Researcher: The target is a MarR family transcriptional regulator from Actinomycetes.

Target sequence: MLLTLPGFLDAQLQRDEDLSLFGYLVMAGLSDAPERTLRMSELAVLTQGSLSRLSHAVAKLERNGWVERRPCPGNGRVTIATLTDAGTAKLVAAAPGHVAAVRRLVTDPLGPELFARLGEASRRILDVTAGPGYPAIPRRAEERTDDRTDDRADDRTDNGADNGA

Starting antibody Fv, with VH and VL each numbered sequentially: VH: QVQLVQSGAEVKKPGASVKVSCKAFGYTYNRNVVHWVRQAPGQGLEWVGWIILGDGNTNYAQKFQGRVTMTRDTSISTAYMELSRLRSDDTAVYYCARRPEPNTPRFIWGQGTMVTVSS VL: DIQMTQSPSSVSASVGDRVTIACRASESVRNNLNWYQQRPGKAPQLLIYAASKLASGVPSRFSGSGSGTDFTLTINSLQPEDFATYYCQQHYLLILTFGGGTKLEIK

Predicted starting complex, target first:
């Protein structure tokens, strides 16, 4: 499940929207940010990708006109990324089909009670693997993406991916 | 500084069409939308829809679906809104509005175009 | 579609008074809420953006507060030029929805 589910969701977005799952999560994270703008380092943390993977994904989104990078005002060594209005329109167009795919692949097979238990089980594991004194197995960050992400943090509740300032 | 300048007032008969223009001066950013908003005399503000200048993608409020067409000419930084099958209750000031920068929640507004529909 | 409810629809007040105008969204718009002032025959003028930030050139007697669904515009110590109509405006996800307006009249 952890190795295959992201691939199914990625295939859905590629087929329906010509958009990778990681690219979708980048745009969703920016959409939730104040002024739809984050530092590239902040966005990498939010999407749980390496800065290298993120830069590659953002370059593709820029070619489509959905994201724009520029130097941070007042600190030209820092790069910021902004979701454009075209990117917001793309995200809004892609969301219903993606939510329907998540419902079909995850929430419908589980039902509300088992889905809630999966959330609790996942949280307990994350409390251990994120806690002090438990070293992570070394691997490339872009290979461990968690696609449920958080950030308005929150509410995903709702799931929402709708996390606000 | 960005300024939005709209075409002049129009008087139309019911059943006709009107096309309003909105030209941007000082800066062109074609990845943001140009919104169209109208205000009937003595009434509030009503969103009509938007167009993205760069790709021509549009989104219309449900009330205007089938009667409104938004287009653009990027060579002159101009957005257009055409409303067909005009009725007397389409009499309003029509505004364009857009963000001056990609990352701002602020909007700048054109001066408005009065469209009067009377028999 | 997100509905915006603005109250009151009109206020009668005197120079020097404090006035509060409320705006409620049918679902969260986060801080994607602007306030406008409109004089007769003029385009709307931005007062407040991002729920609470003053636009350039707007006097400090104007303030905005709130987030999510409930928002407030406050005008402290009214001046003669403040008698106008006020609108809240949400812009979440590229759809603009406006409150019905509040006409502020001199008493």
């Amino acid at each position: 499940m952890l190795l295959t589910l992201p691939g199914f969701l990625d295939a859905q977005l590629q087929r329906d929207e010509d958009l990778s799952l990681f690219g979708y999560l980048v745009m969703a994270g920016l959409s939730d940010a104040p002024e739809r703008t984050l530092r590239m380092s902040e966005l990498a943390v939010l999407t749980q990708g390496s800065l290298s993977r993120l830069s590659h994904a953002v370059a593709k989104l820029e070619r489509n006109g959905w994201v724009e990078r520029r130097p941070c005002p007042g600190n030209g060594r820092v790069t910021i990324a902004t979701l454009t209005d075209a990117g917001t329109a793309k995200l809004v167009a892609a969301a219903p089909g993606h939510v329907a795919a998540v419902r079909r692949l995850v929430t419908d097979p589980l039902g509300p009670e088992l889905f809630a238990r999966l959330g609790e089980a996942s949280r307990r594991i994350l409390d251990v693997t994120a806690g002090p004194g438990y070293p992570a197995i070394p691997r490339r960050a872009e290979e461990r993406t968690d696609d449920r992400t958080d950030d308005r943090a929150d509410d995903r509740t709702d799931n929402g991916a709708d996390n606000g300032a | 500084q960005v300024q939005l300048v709209q075409s002049g007032a129009e008087v139309k008969k019911p059943g006709a069409s009107v096309k309003v223009s909105c030209k941007a001066f000082g800066y062109t950013y074609n990845r943001n939308v140009v919104h169209w908003v109208r205000q009937a005399p003595g009434q509030g503000l009503e969103w009509v829809g938007w167009i993205i200048l760069g790709d021509g993608n549009t989104n219309y409020a449900q009330k205007f679906q089938g009667r409104v067409t938004m287009t653009r000419d990027t060579s002159i930084s101009t957005a257009y809104m055409e409303l067909s099958r005009l009725r007397s209750d389409d009499t309003a000031v029509y505004y364009c509005a857009r963000r001056p920068e990609p990352n701002t929640p602020r909007f700048i507004w054109g001066q408005g175009t009065m469209v009067t529909v009377s028999s | 579609d997100i509905q915006m409810t603005q109250s009151p629809s009109s206020v009668s007040a005197s120079v020097g008074d404090r006035v509060t105008i409320a705006c409620r969204a049918s679902e969260s718009v986060r801080n994607n809420l602007n306030w406008y002032q409109q004089r007769p025959g003029k385009a709307p003028q931005l007062l407040i953006y991002a729920a609470s930030k003053l636009a350039s050139g707007v006097p400090s007697r104007f303030s905005g507060s709130g987030s999510g669904t409930d928002f407030t515009l406050t005008i402290n110590s009214l001046q003669p030029e403040d008698f106008a109509t006020y609108y809240c405006q949400q812009h979440y996800l590229l759809i603009l929805t406006f409150g019905g307006g509040t006409k502020l009249e001199i008493k």

Modeller: All structures and effects on binding here are computed, so they are plausible estimates rather than measurements.

Researcher: Is this binder improved by VH R31→N/N103→Y?

Modeller: It appears not; predicted binding worsens sharply. VH R31 forms a salt bridge with target E68, lies against G65 and T84, and shares a backbone hydrogen bond with A86. VH N103 only grazes the target. The variant cannot be placed reliably, so neither mutation can be singled out, and the starting design remains the baseline.

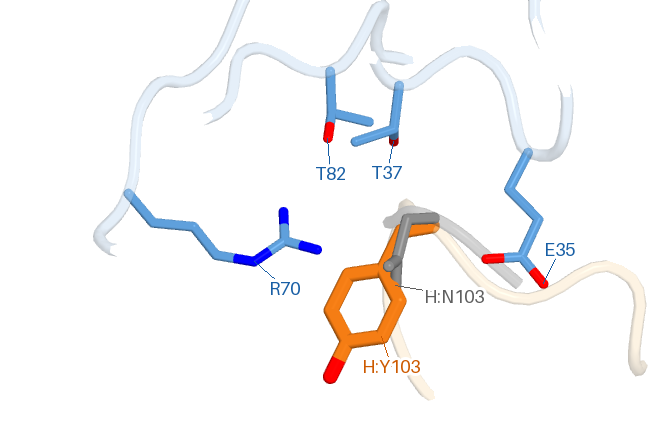
VH N103→Y laid onto the earlier pose near target E35, T37, R70 and T82, with the old side chain gray, the new one orange and target residues blue. Dashes in these pictures mark polar contacts in a single prediction; a bond that most other predictions lack is treated as absent in the text.

Researcher: Tell me whether VL S28→Y/Y92→F improves affinity for the target.

Modeller: No, predicted affinity is steady. Neither position holds a consistent target contact before or after, which probably explains why adding a ring and removing a hydroxyl matter little. The baseline stays.

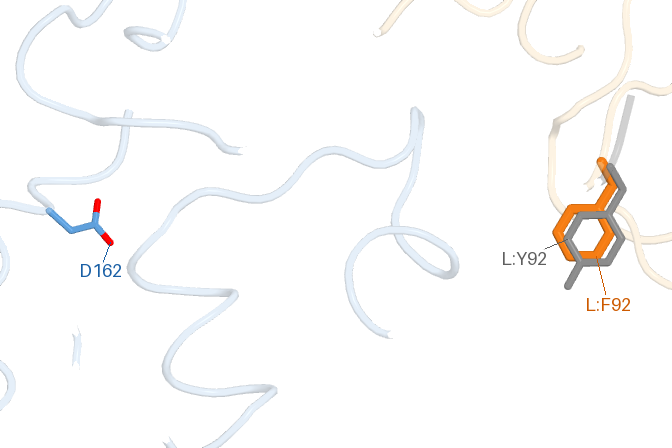
VL Y92→F with target D162.

Researcher: How would VL R30→K/L93→D change the interaction?

Modeller: It is predicted to weaken it greatly, leaving no dependable pose. In the baseline, VL R30 pairs with target D32, and VL L93 rests against target V92. Lysine keeps the positive charge with a shorter reach, while aspartate puts a charge at a hydrophobic contact. Either could be costly, and neither is kept.

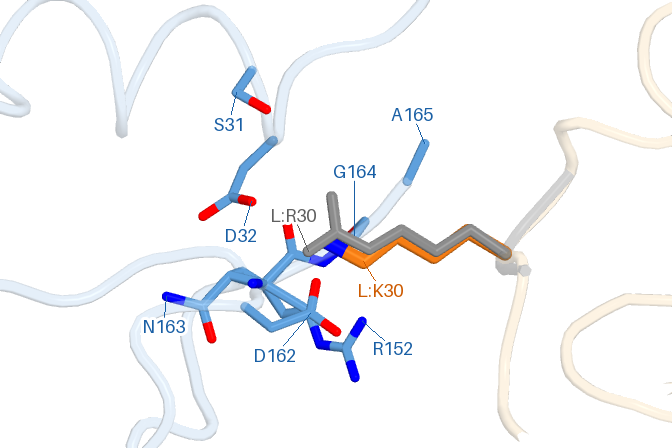
VL R30→K laid onto the earlier pose, with target residues including S31 and D32.

Researcher: Is the binder improved by VH R31→K/R99→F?

Modeller: It appears not; predicted binding hardly changes, so the baseline stands. VH K31 only brushes target E68, and the pose shifts. VH F99 gives up the arginine's salt bridge to target D85 but also removes a positive charge near target R36. That relief may offset some of the loss.

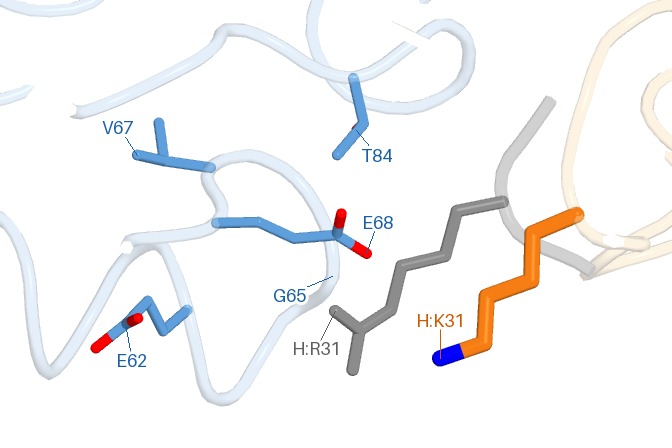
VH R31→K with target E62, G65, V67, E68 and T84.

Researcher: Does VH I52→W/VL R30→N improve affinity?

Modeller: No, predicted affinity drops steeply, and the pair is set aside. VH I52 sits against target A86, where tryptophan may be too bulky, and VL N30 lacks the charge for a salt bridge to target D32. Without a trustworthy pose, their effects cannot be separated.

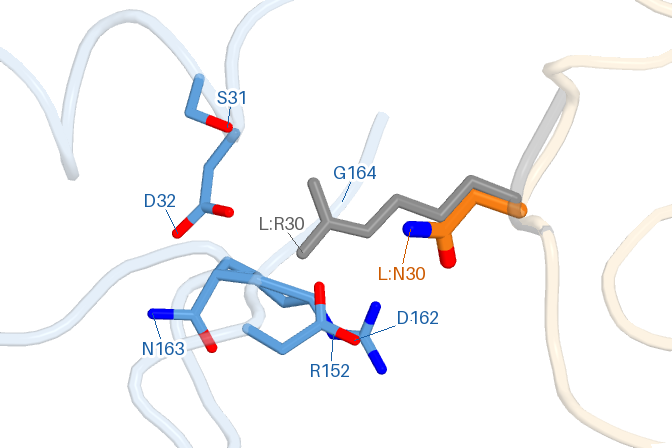
VL R30→N laid onto the earlier pose, with target residues including S31 and D32.

Researcher: How would VH P102→Q/P105→S change the interaction?

Modeller: It is expected to strengthen it, and this design becomes the baseline. In CDR-H3, VH P105 leans on target E35, whereas serine makes a backbone hydrogen bond to it. VH Q102, like the proline, only skims the target. The pose shifts, bringing VL N31 against target P34 and letting VL Y92 hydrogen-bond to target D32. Replacing two rigid prolines may let the loop settle better.

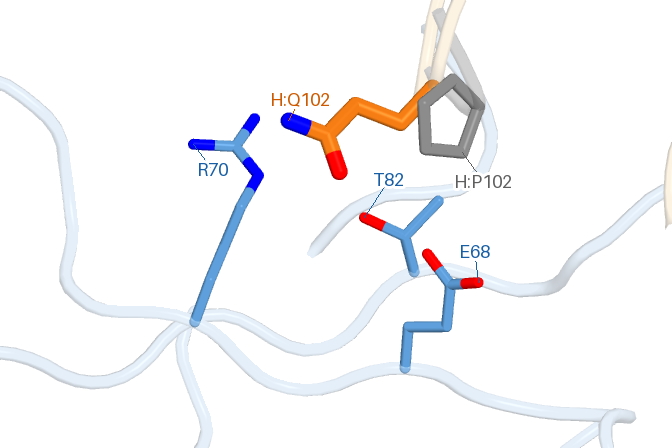
VH P102→Q with target E68, R70 and T82.

Researcher: Is the binder improved by VL N31→H/L94→R?

Modeller: It appears not; modelled binding is far worse, with no reliable placement, so the baseline holds. VL N31 touches target P34, and VL L94 nestles against target D85, T88 and A89. Arginine might seem a partner for that aspartate, but a long, charged side chain may fit poorly where leucine lies. The larger histidine could also contribute.

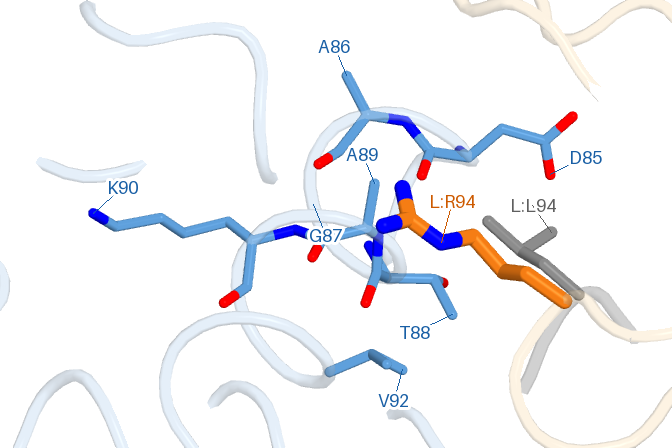
VL L94→R laid onto the earlier pose, with target residues including D85, T88 and A89.

Researcher: Tell me whether VL I95→L improves affinity.

Modeller: Yes, predicted affinity improves, and the mutation is carried forward. Neither side chain has a steady target contact, so the effect is presumably indirect, perhaps through loop packing. VH Q102 gains hydrogen bonds to target R36 and the backbone of target D85, while VL N31 loses touch with target P34.

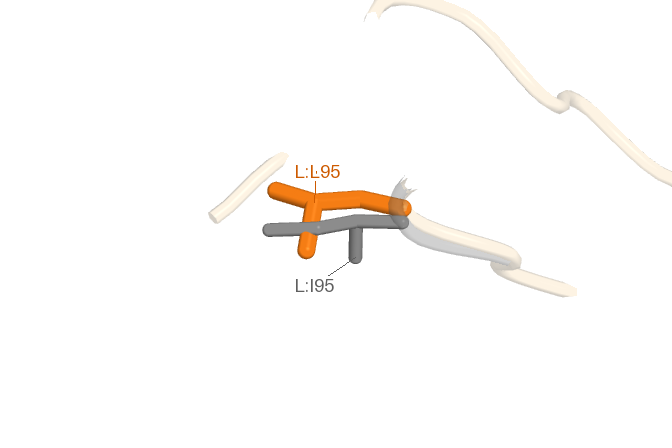
VL I95→L, with the old binder laid onto the new pose and no target residue close enough to draw.

Researcher: How would VH N32→K/R99→Q change the interaction?

Modeller: It is predicted to weaken it greatly, so the baseline stays. VH K32 replaces a glancing contact with a salt bridge to target D85, just as VH Q99 loses one, but it also inherits the like-charge approach to target R36. The pose shifts, and VH Y29 no longer lies against target E68, nor VH R31 against target G65 and T84. Moving the charge seems to disturb the surrounding fit.

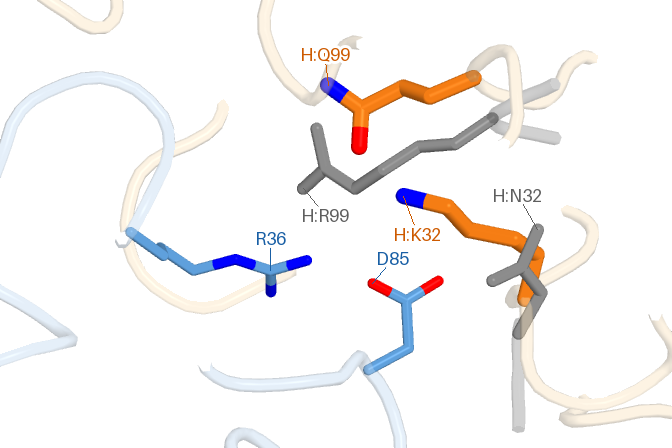
VH N32→K/R99→Q with target R36 and D85.

Researcher: Is the binder improved by VH V33→A/VL R30→N?

Modeller: It appears so; predicted binding strengthens, and both mutations join the baseline. VH A33 keeps valine's close contact and backbone hydrogen bond with target D85. VL N30 exchanges the salt bridge to target D32 for a hydrogen bond to its backbone. VH I52 now also meets target D85 and A89, and VH R31 settles against target E68 as VH Y29 leaves it. Smaller side chains may allow a closer fit. This also casts suspicion on the tryptophan that accompanies VL N30 in the earlier design.

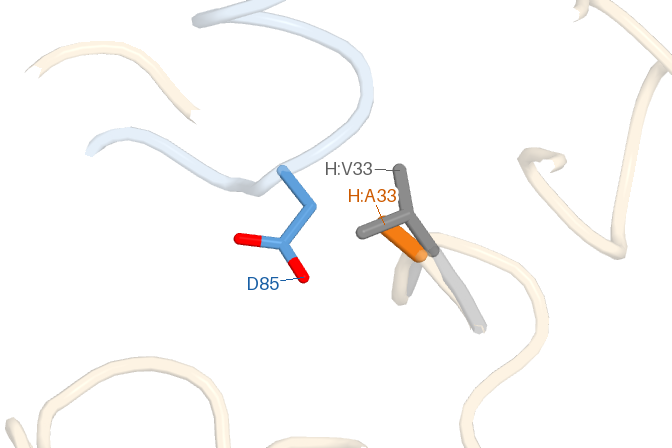
VH V33→A with target D85.

Researcher: Does VH I52→N/T104→R improve affinity?

Modeller: No, computed affinity falls sharply, and neither is kept. Asparagine puts a polar group where VH I52 fits against target D85, A86 and A89. VH T104 only grazes target E35, and arginine there might attract that residue but repel neighbouring R36. The pose is too uncertain to confirm either explanation.

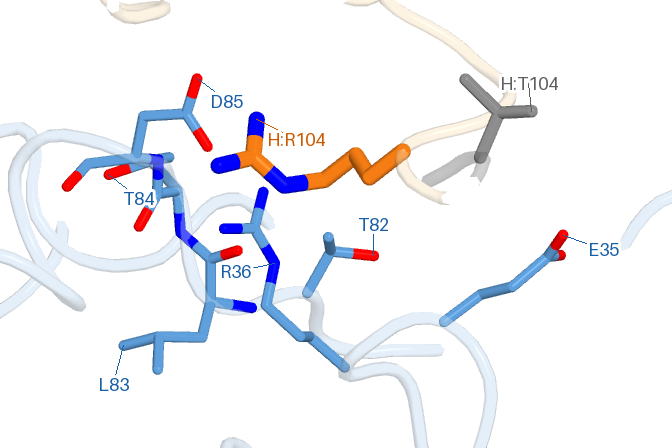
VH T104→R laid onto the earlier pose, with target residues including E35, R36 and D85.

Researcher: How would VH I52→V/VL K53→T change the interaction?

Modeller: It likely wouldn't change its predicted strength, so the baseline stands. The shorter VH V52 reaches only target A86, VL T53 loses lysine's faint contact with target E35, and VL L93 leaves target V92. A new hydrogen bond from VH S105 to target E35 may compensate.

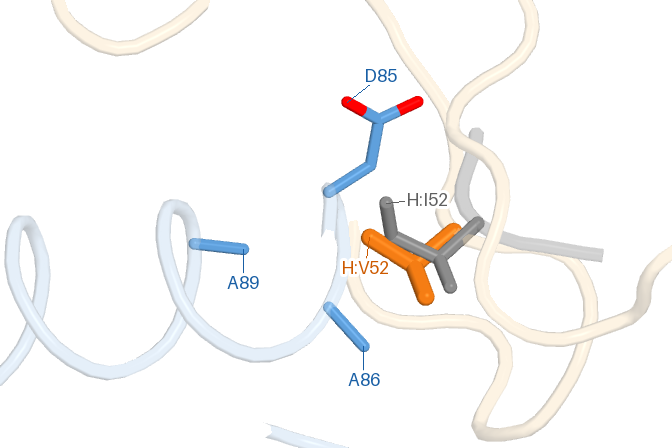
VH I52→V with target D85, A86 and A89.

Researcher: Is the binder improved by VH N103→Y/VL N30→R?

Modeller: It appears not; predicted binding worsens, and the pair is dropped. VH Y103 turns a light touch on target T82 into close contact, VL R30 restores the salt bridge to target D32, and VH Y29 returns to target E68. However, VH Q102 loses its hydrogen bonds to target R36, and VH I52 leaves target A89. Those losses seem to outweigh the gains.

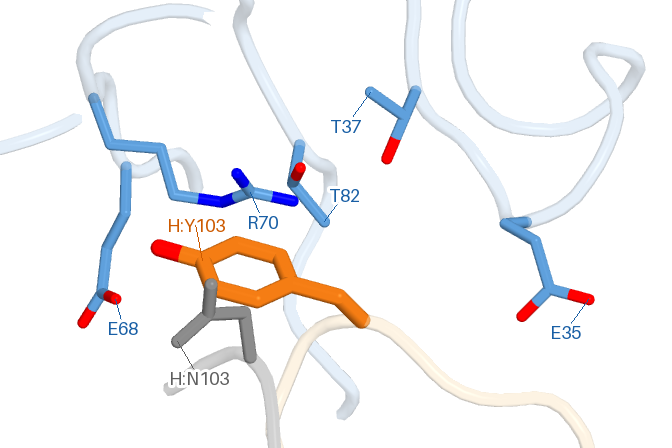
VH N103→Y with target E35, T37, E68, R70 and T82.

Researcher: Tell me whether VH A33→I/VL Y92→P improves affinity.

Modeller: No, predicted affinity drops a long way, with no credible pose, and the baseline holds. Isoleucine may crowd target D85 where VH A33 fits closely. Proline removes the side chain with which VL Y92 can hydrogen-bond to target D32, and could distort CDR-L3. Either might be responsible.

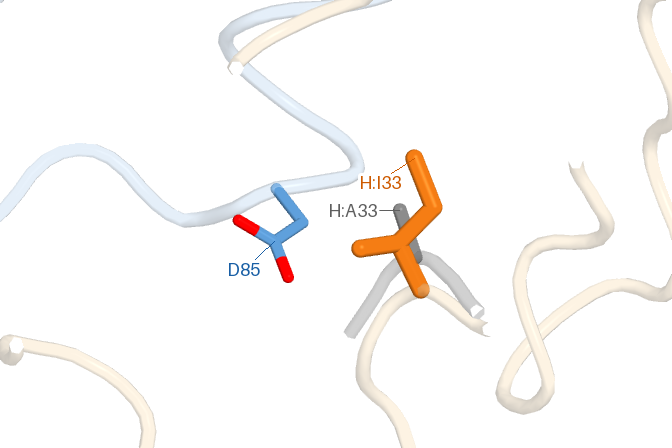
VH A33→I with target D85.

Researcher: How would VH Y29→F change the interaction?

Modeller: Predicted binding would stay about the same. VH Y29 no longer has a steady target contact in this baseline, and phenylalanine gains none, so the hydroxyl seems dispensable. The baseline keeps tyrosine.

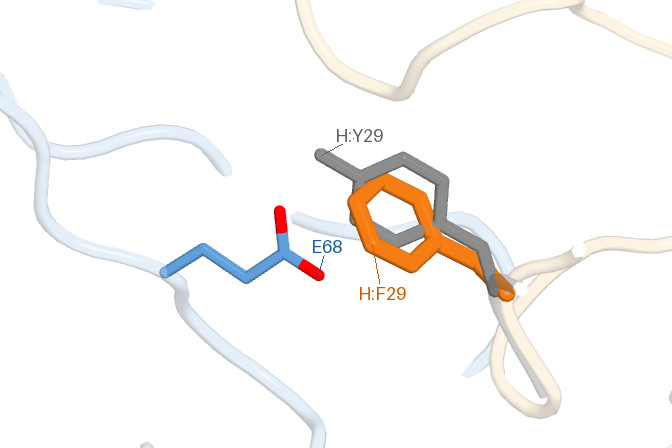
VH Y29→F near target E68, with the old binder laid onto the new pose.

Researcher: Is the present baseline improved by VH R31→N/N103→Y?

Modeller: It appears not; predicted binding is again far worse, and the baseline stays. VH N31 still lies against target G65 and T84, but offers E68 a neutral hydrogen bond in place of a salt bridge. VH Y103 meets target T82. Despite new hydrogen bonds elsewhere, VH Q102 lets go of target R36, and VH I52 of target A89. Both losses also occur when VH Y103 accompanies VL R30, suggesting that the tyrosine displaces the loop.

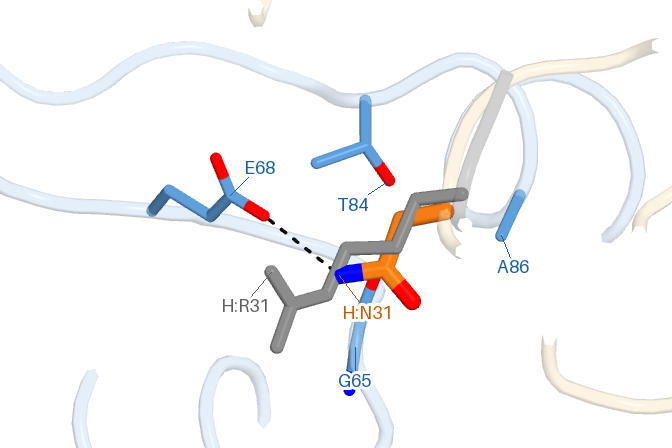
VH R31→N with target G65, E68, T84 and A86.

Researcher: Which design is best overall?

Modeller: The one carrying VH V33→A/P102→Q/P105→S and VL R30→N/I95→L. It is predicted to bind far better than the start, with a confidently modelled interface.

Its sequence: VH: QVQLVQSGAEVKKPGASVKVSCKAFGYTYNRNAVHWVRQAPGQGLEWVGWIILGDGNTNYAQKFQGRVTMTRDTSISTAYMELSRLRSDDTAVYYCARRPEQNTSRFIWGQGTMVTVSS VL: DIQMTQSPSSVSASVGDRVTIACRASESVNNNLNWYQQRPGKAPQLLIYAASKLASGVPSRFSGSGSGTDFTLTINSLQPEDFATYYCQQHYLLLLTFGGGTKLEIK

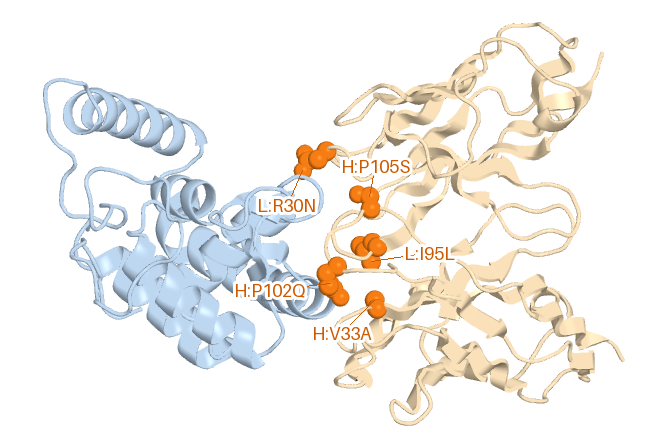
The whole final complex, with the target pale blue, the binder pale orange and side chains that differ from the start as orange spheres.

Researcher: What does this target want from a binder?

Modeller: The predictions favor a snug, largely hydrophobic fit along the target helix from D85 to V92, supplied by VH W50 and I52 and VL L93 and L94. Valine seems tolerable at VH 52, and a small residue suits VH 33, whose backbone bonds to target D85. VH R31 and R99 make salt bridges to target E68 and D85 respectively, although replacing them together with lysine and phenylalanine is about neutral in the starting design.

Around target D32, E35 and R36, the predictions favor neutral hydrogen-bonding residues: VL N30 and Y92 for D32, VH S105 for E35, and VH Q102 for R36. Leucine at VL 95 helps without a steady target contact of its own.

They disfavor designs with charges at VL 93 or 94, a very bulky or polar residue at VH 52, asparagine at VH 31, tyrosine at VH 103, isoleucine at VH 33 alongside proline at VL 92, or the positive charge moved from VH 99 to 32. These warnings all come from paired mutations, so the blame on any one position remains an inference.